The target is a resolvase/invertase-type recombinase catalytic domain-containing protein from Kribbella, possibly just one domain of it. The binder is a nanobody (VHH), numbered sequentially along its chain.

Target sequence: MTSSELYGFLHEDAFTSARQADDARSRMAAFAERWDFRLTKVYAEVGGNASSAFEQLREAVNEHGVPVVVHSAAHLAPYGDVRTILNELEEPSGLPVMASEAY

Starting nanobody: QVQLQESGGGLVQAGGSLRLSCAASGSGFSSYIVGWYRQAPGKQRELVAVIVSTLTKYADSVKGRFTISRDNAKNTVYLQMDSLRPEDTAVYYCNAENKLDPRLDYWGQGTQVTVSS

The two are predicted to dock like this:
């Protein structure tokens, strides 16, 4: 199967430990493997600058039309209304944003 | 909650065709990633085809022969299987996983497909 590209997004500073952040990344990879996506880039917010990785994700999605998996939809909340953000990320690819938190 | 019922399996000669159906009751499929899996005796369950929104994906072993599709009005996902081979013999399972909460993950009971030479 030729795998489709997938971008990941998470707030790394939302986790209380490096282990939890590593687990979240592993769950995102497991999601991609289960549905035969190729997870080509993970955009992670680190530290106090809350919009740098998200803005890069938004730009890349608009340019390349690659679908997105988030750790949780709650990780989008700092950037505005989550429903509006989901629609924005979904439009270029025509695919829904997906979540890997429970993997 | 979603309950899934597969149908359309059976015995077919090599080169033949079958169409599997996966009908959902309860909630519809619009919030779900839907996959067809198969499991042959003594083997691990493997993903055969996926549909999510407009995206369809196929295992290399079935690409060009199988087609996944969805009828939202009937709350049903199909797997059209053409040019069947004996190695396609397996129990086929429909799976629906919520795209935003993978804990909401449902399986049908499976339908047997047997391809004779």

The site on the target combines helical F31, R34 and W35, strand residues S4 and F37, and loops that include M1, D36 and the stretch from G94 to Y103. All structures and effects on binding here are computed, not measured.

Every swap is in the binder, and target residues are identified as such. Each variant is built on and compared with the baseline, the best design so far.

## Variant 1: positions 35 and 100

Do G35→Y and L100→H weaken the interaction?

Prediction: Yes, they weaken it greatly, leaving no reliable pose. In the baseline, G35 in CDR1 only grazes target W35, while L100 in CDR3 rests on target M98. Tyrosine adds bulk and histidine adds polarity, and either could be responsible.

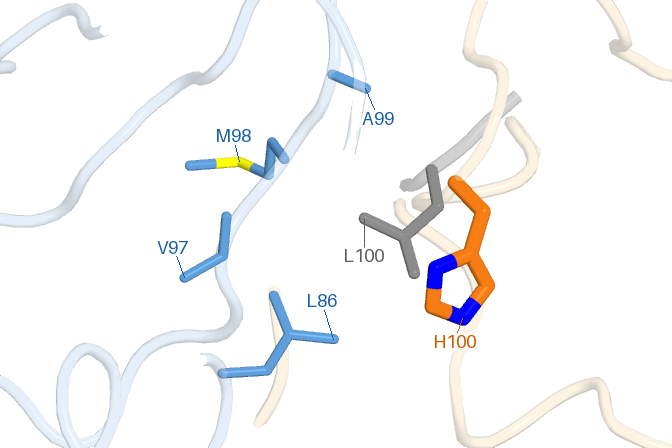
L100→H overlaid on the baseline pose near target L86, V97 and M98, with the old side chain gray, the new one orange and target residues blue. Each close-up shows one of several predicted models, with close polar atoms joined by dashes; some don't hold up in repeat predictions, and the text doesn't count them.

## Variant 2: position 100

Would L100→I be considered an affinity-maturing change?

Prediction: No, it erodes affinity sharply, and the model cannot place the binder with confidence. Isoleucine is as hydrophobic as leucine but branches nearer the backbone, so the fit against target M98 probably depends on shape.

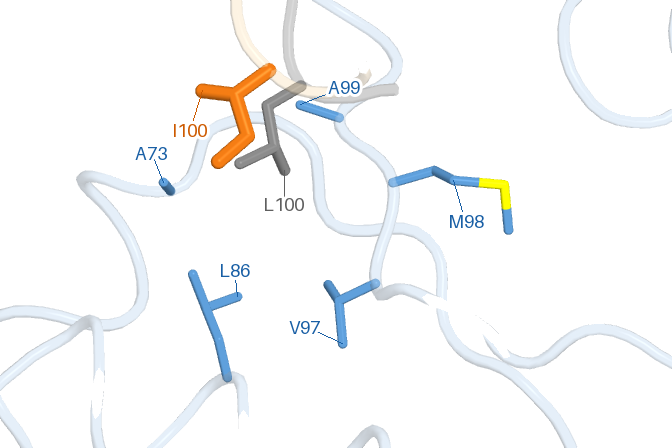
L100→I near target L86, V97 and M98.

## Variant 3: position 97

If E97→Q is introduced, what happens to binding?

Prediction: Binding increases greatly, and this becomes the baseline. E97 in CDR3 forms a salt bridge with target R34 and both hydrogen-bonds and packs with target W35 and Y103. Glutamine keeps only the W35 contacts. Elsewhere, binder P102 trades target Y103 for S100 and E101, and binder Y37 loses its hydrogen bond to target R34.

A neutral amide may be easier to bury beside tryptophan than a charge, especially as binder D105 already pairs with target R34.

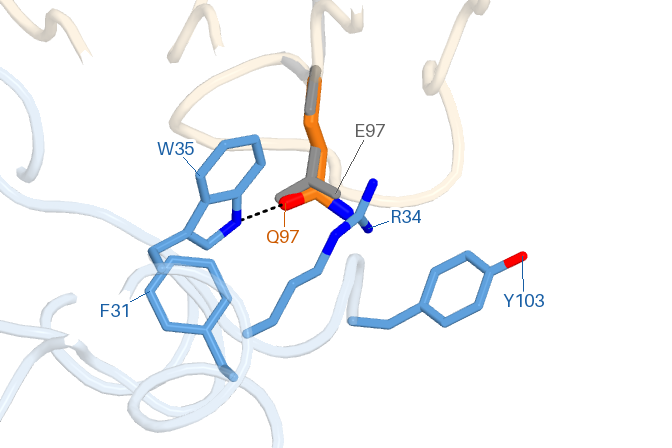
E97→Q near target R34, W35 and Y103.

## Variant 4: position 100

Does L100→F weaken the interaction?

Prediction: Yes, severely, and no dependable pose emerges. A rigid aromatic ring presumably cannot reproduce the way leucine settles against target M98, although both are nonpolar.

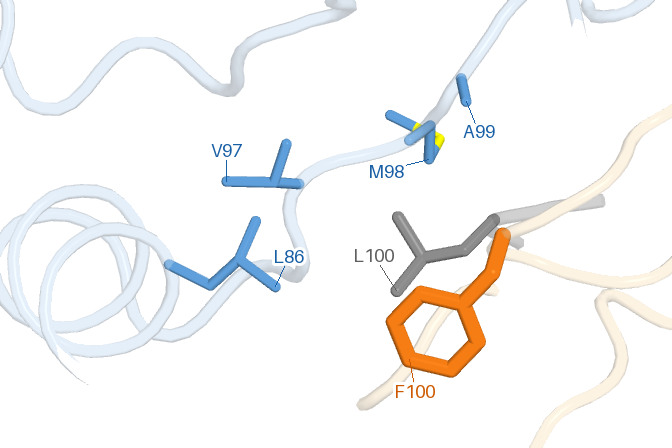
L100→F overlaid on the baseline pose near target L86, V97 and M98.

## Variant 5: position 103

Would R103→F mature affinity?

Prediction: No, affinity falls steeply and the binder's placement becomes uncertain. R103 in CDR3 lies against target A102 and Y103 and hydrogen-bonds to the latter. Phenylalanine offers neither that bond nor arginine's flexible reach, which may explain the loss.

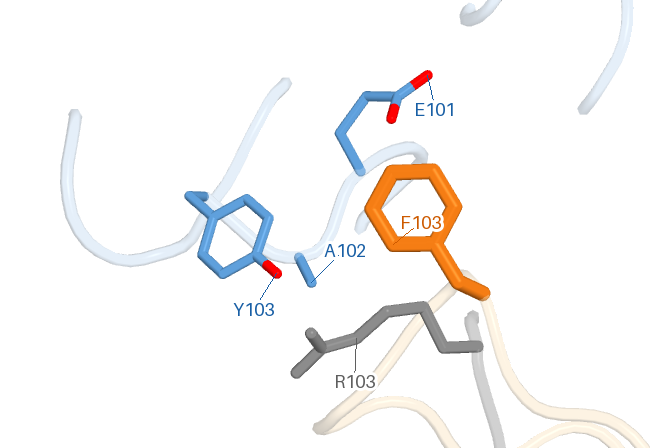
R103→F overlaid on the baseline pose near target A102 and Y103.

## Variant 6: position 97

What happens to binding with Q97→I?

Prediction: Binding decreases sharply, with no trustworthy complex. Glutamine both touches and hydrogen-bonds to target W35, whereas isoleucine's branched side chain cannot form the bond. Being uncharged is evidently not enough here.

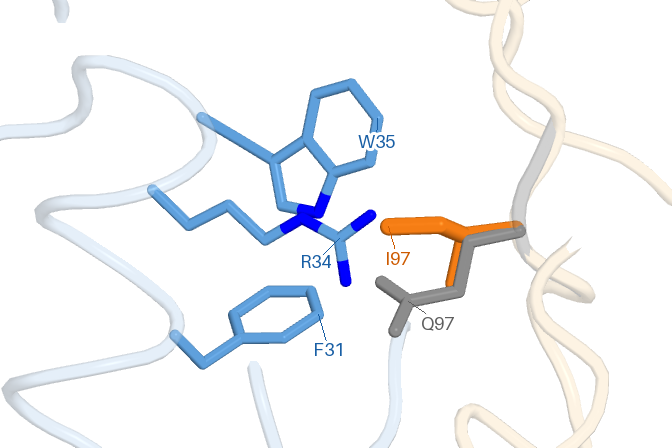
Q97→I overlaid on the baseline pose near target R34 and W35.

## Variant 7: position 33

Does I33→E weaken the interaction?

Prediction: Yes, it weakens it greatly, and the binder shifts. I33 in CDR1 nestles against target F31, W35 and M98. Glutamate keeps W35 and gains a salt bridge to target R34, but leaves F31 and M98. Binder V52 also loses target P96, and binder S53 its hydrogen bond to the backbone of target G94. The new ion pair seems poor compensation for the hydrophobic packing.

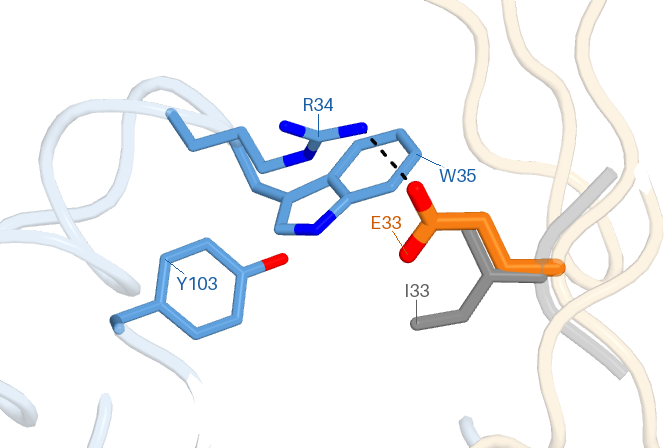
I33→E near target R34, W35 and Y103, with the old binder laid onto the new pose.

## Variant 8: position 100

Is L100→Y an affinity-maturing change?

Prediction: No, it erodes affinity badly, and the pose is unresolved. Tyrosine fares like phenylalanine and isoleucine, suggesting that the surface around target M98 suits leucine's particular size and branching.

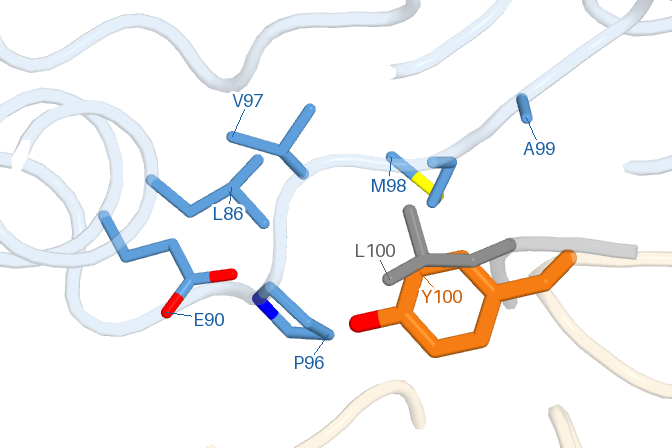
L100→Y near target L86, E90 and M98.

## Variant 9: positions 35 and 105

If G35→L and D105→E are introduced together, what happens to binding?

Prediction: Binding drops steeply, and no convincing pose is found. Leucine adds bulk where glycine barely meets target W35. Glutamate lengthens the CDR3 side chain that forms a salt bridge with target R34. Crowding is plausible, but this pair cannot separate the effects.

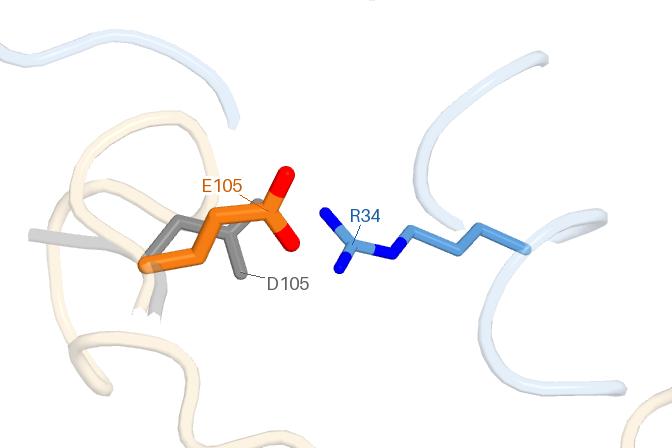
D105→E overlaid on the baseline pose near target R34.

## Variant 10: position 33

Does I33→L weaken the interaction?

Prediction: No, the interaction tightens, and the swap joins the baseline. Leucine meets the same target residues, F31, W35 and M98, while binder K57 gains contact with target F37. Moving the branch outward may improve the fit in this nonpolar patch.

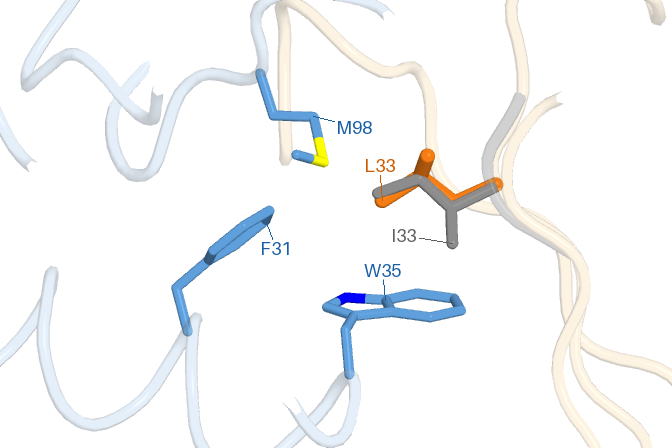
I33→L near target F31, W35 and M98.

## Variant 11: position 55

Would L55→I count as affinity maturation?

Prediction: No, affinity declines sharply. L55 in CDR2 spans target F37 and L95. Isoleucine keeps only L95, which binder V52 now touches too. Losing the aromatic contact is the likely cost.

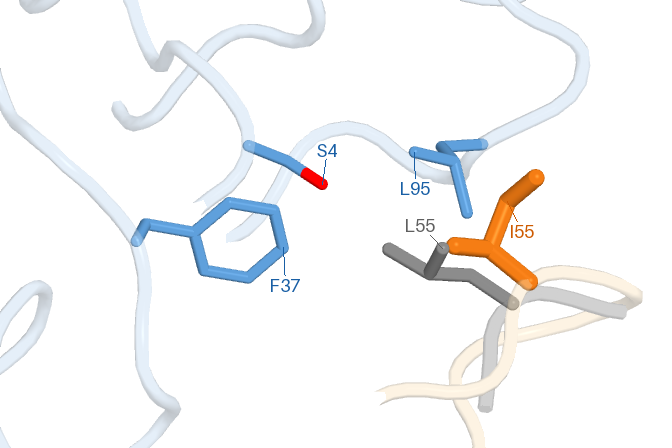
L55→I near target F37 and L95.

## Variant 12: position 52

What does V52→F do to binding?

Prediction: Binding decreases greatly, and the model settles on no clear pose. V52 in CDR2 sits against target P96, where a bulky ring may simply lack room.

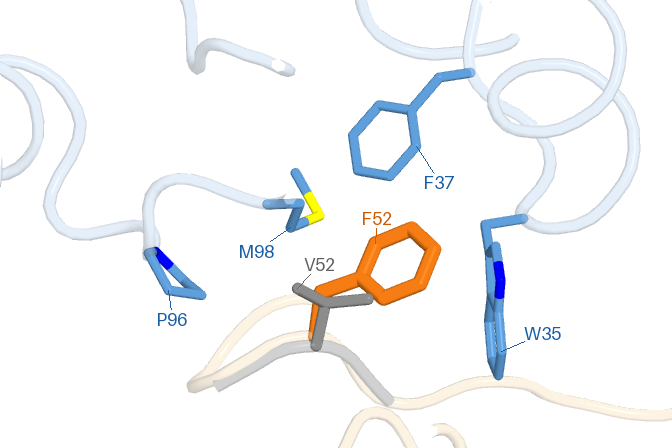
V52→F overlaid on the baseline pose near target F37, P96 and M98.

## Variant 13: position 55

Does L55→V weaken the interaction?

Prediction: Yes, by a wide margin. Like isoleucine, valine holds target L95 but loses target F37. Side chains branched next to the backbone seem unable to bridge the two as leucine does.

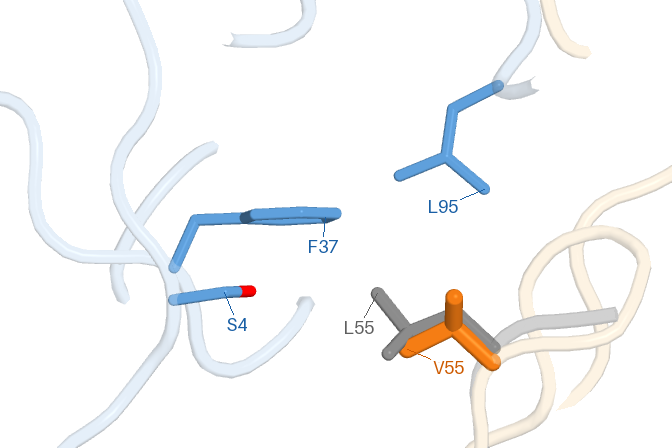
L55→V near target F37 and L95.

## Variant 14: position 52

Would V52→E mature affinity?

Prediction: No, it erodes affinity severely, leaving the docking in doubt. Glutamate brings a charge to the nonpolar ring of target P96. Together with the phenylalanine result, this suggests a need for something both compact and hydrophobic.

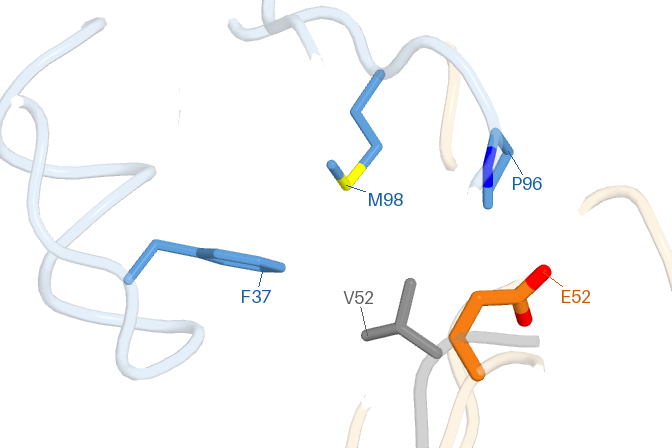
V52→E overlaid on the baseline pose near target F37, P96 and M98.

## Variant 15: position 33

If L33→K is introduced, what happens to binding?

Prediction: Binding falls sharply, without a credible pose. Lysine would put a charge among target F31, W35 and M98, close to the positive target R34. Glutamate also fares badly, so this patch appears to disfavor either charge.

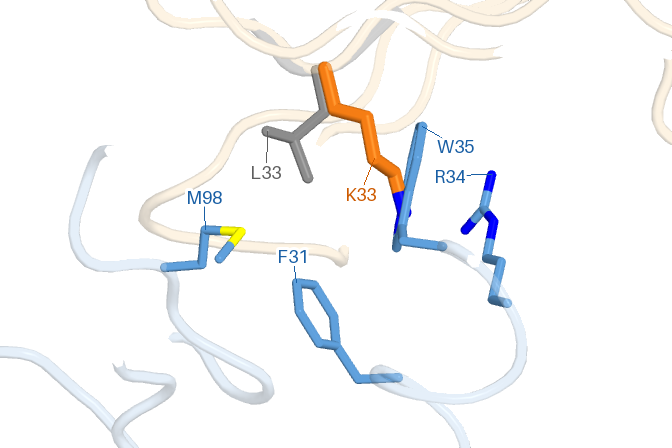
L33→K overlaid on the baseline pose near target F31, R34, W35 and M98.

## Variant 16: positions 99 and 105

Do K99→Y and D105→E weaken the interaction?

Prediction: No, the interaction tightens, and both swaps enter the baseline. Like lysine, Y99 in CDR3 leans on target P96 and makes a backbone hydrogen bond with target A99. E105 preserves the salt bridge to target R34. Binder L100 moves from target M98 to L86 and V97.

An aromatic ring may suit proline well, but neither swap can be credited alone. Since E105 is tolerated here, G35→L is the likelier problem in variant 9.

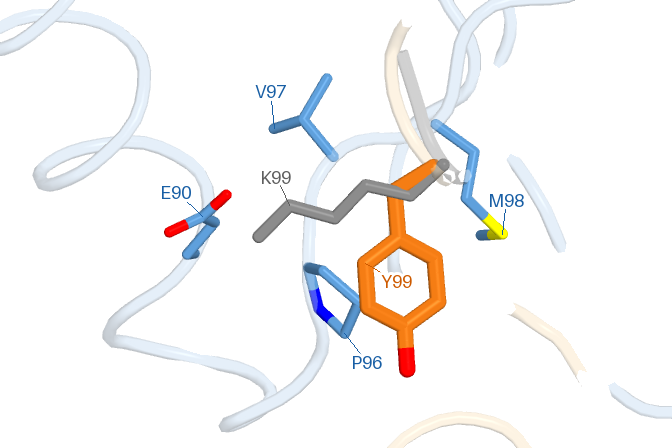
K99→Y near target E90, P96, V97 and M98.

## Variant 17: position 102

Would P102→H be considered affinity-maturing?

Prediction: No, affinity erodes greatly. P102 in CDR3 lies along target A99, S100, E101 and A102, and histidine keeps only A102. Binder L100 slips from target L86 and regains M98, while binder S53 and K57 lose target P96 and F37, respectively. Proline's rigidity probably helps hold the loop in place.

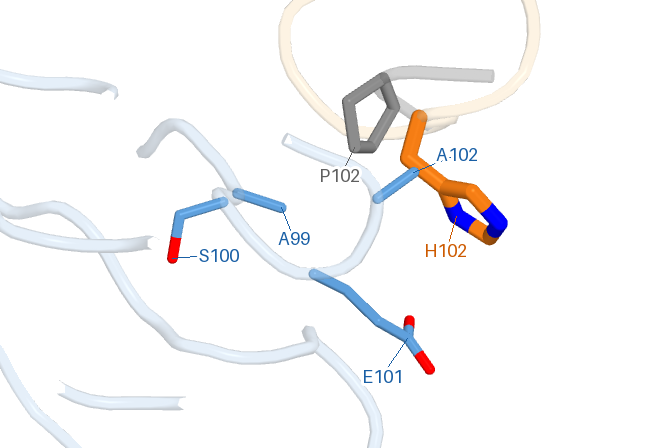
P102→H near target A99, S100, E101 and A102.

## The best design

Variant 16 is best overall, carrying I33→L, E97→Q, K99→Y and D105→E. It is predicted to bind far better than the starting nanobody, with a confidently modelled interface.

Final sequence: QVQLQESGGGLVQAGGSLRLSCAASGSGFSSYLVGWYRQAPGKQRELVAVIVSTLTKYADSVKGRFTISRDNAKNTVYLQMDSLRPEDTAVYYCNAQNYLDPRLEYWGQGTQVTVSS

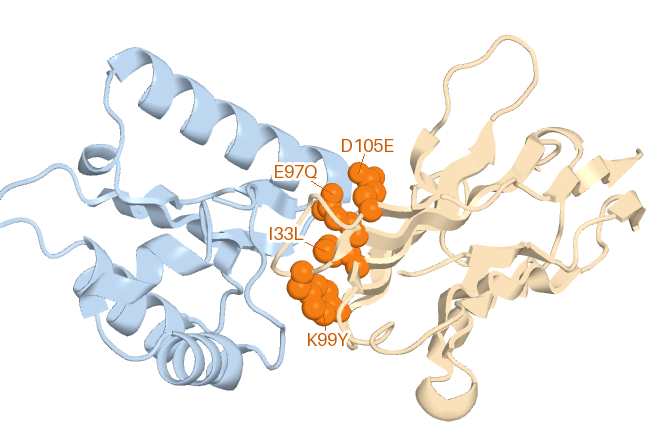
The final complex, with the target pale blue, the binder pale orange and side chains that differ from the start as orange spheres.

## What this target wants

The predictions favor precisely shaped hydrophobic side chains: leucine at binder position 33 against target W35 and M98, compact valine at 52 on target P96, and leucine at 55 spanning target F37 and L95. In CDR3, they favor leucine at 100, finally against target L86 and V97, and proline at 102 along target A99 to A102.

Among polar contacts, they favor neutral glutamine at 97 bonding to target W35 and arginine at 103 beside target Y103. An acidic residue at 105 pairs with target R34, and glutamate there is favored in combination with tyrosine at 99. Binder Y37 and N95 also hydrogen-bond to target R34, and binder K57 to target S4 and D36, though these positions are untested.

The predictions disfavor charge at 33, bulk or charge at 52, branching next to the backbone at 55, 97 or 100, and aromatic rings at 100, 102 or 103. Enlarging binder G35 also looks risky, although it is only tested alongside other swaps.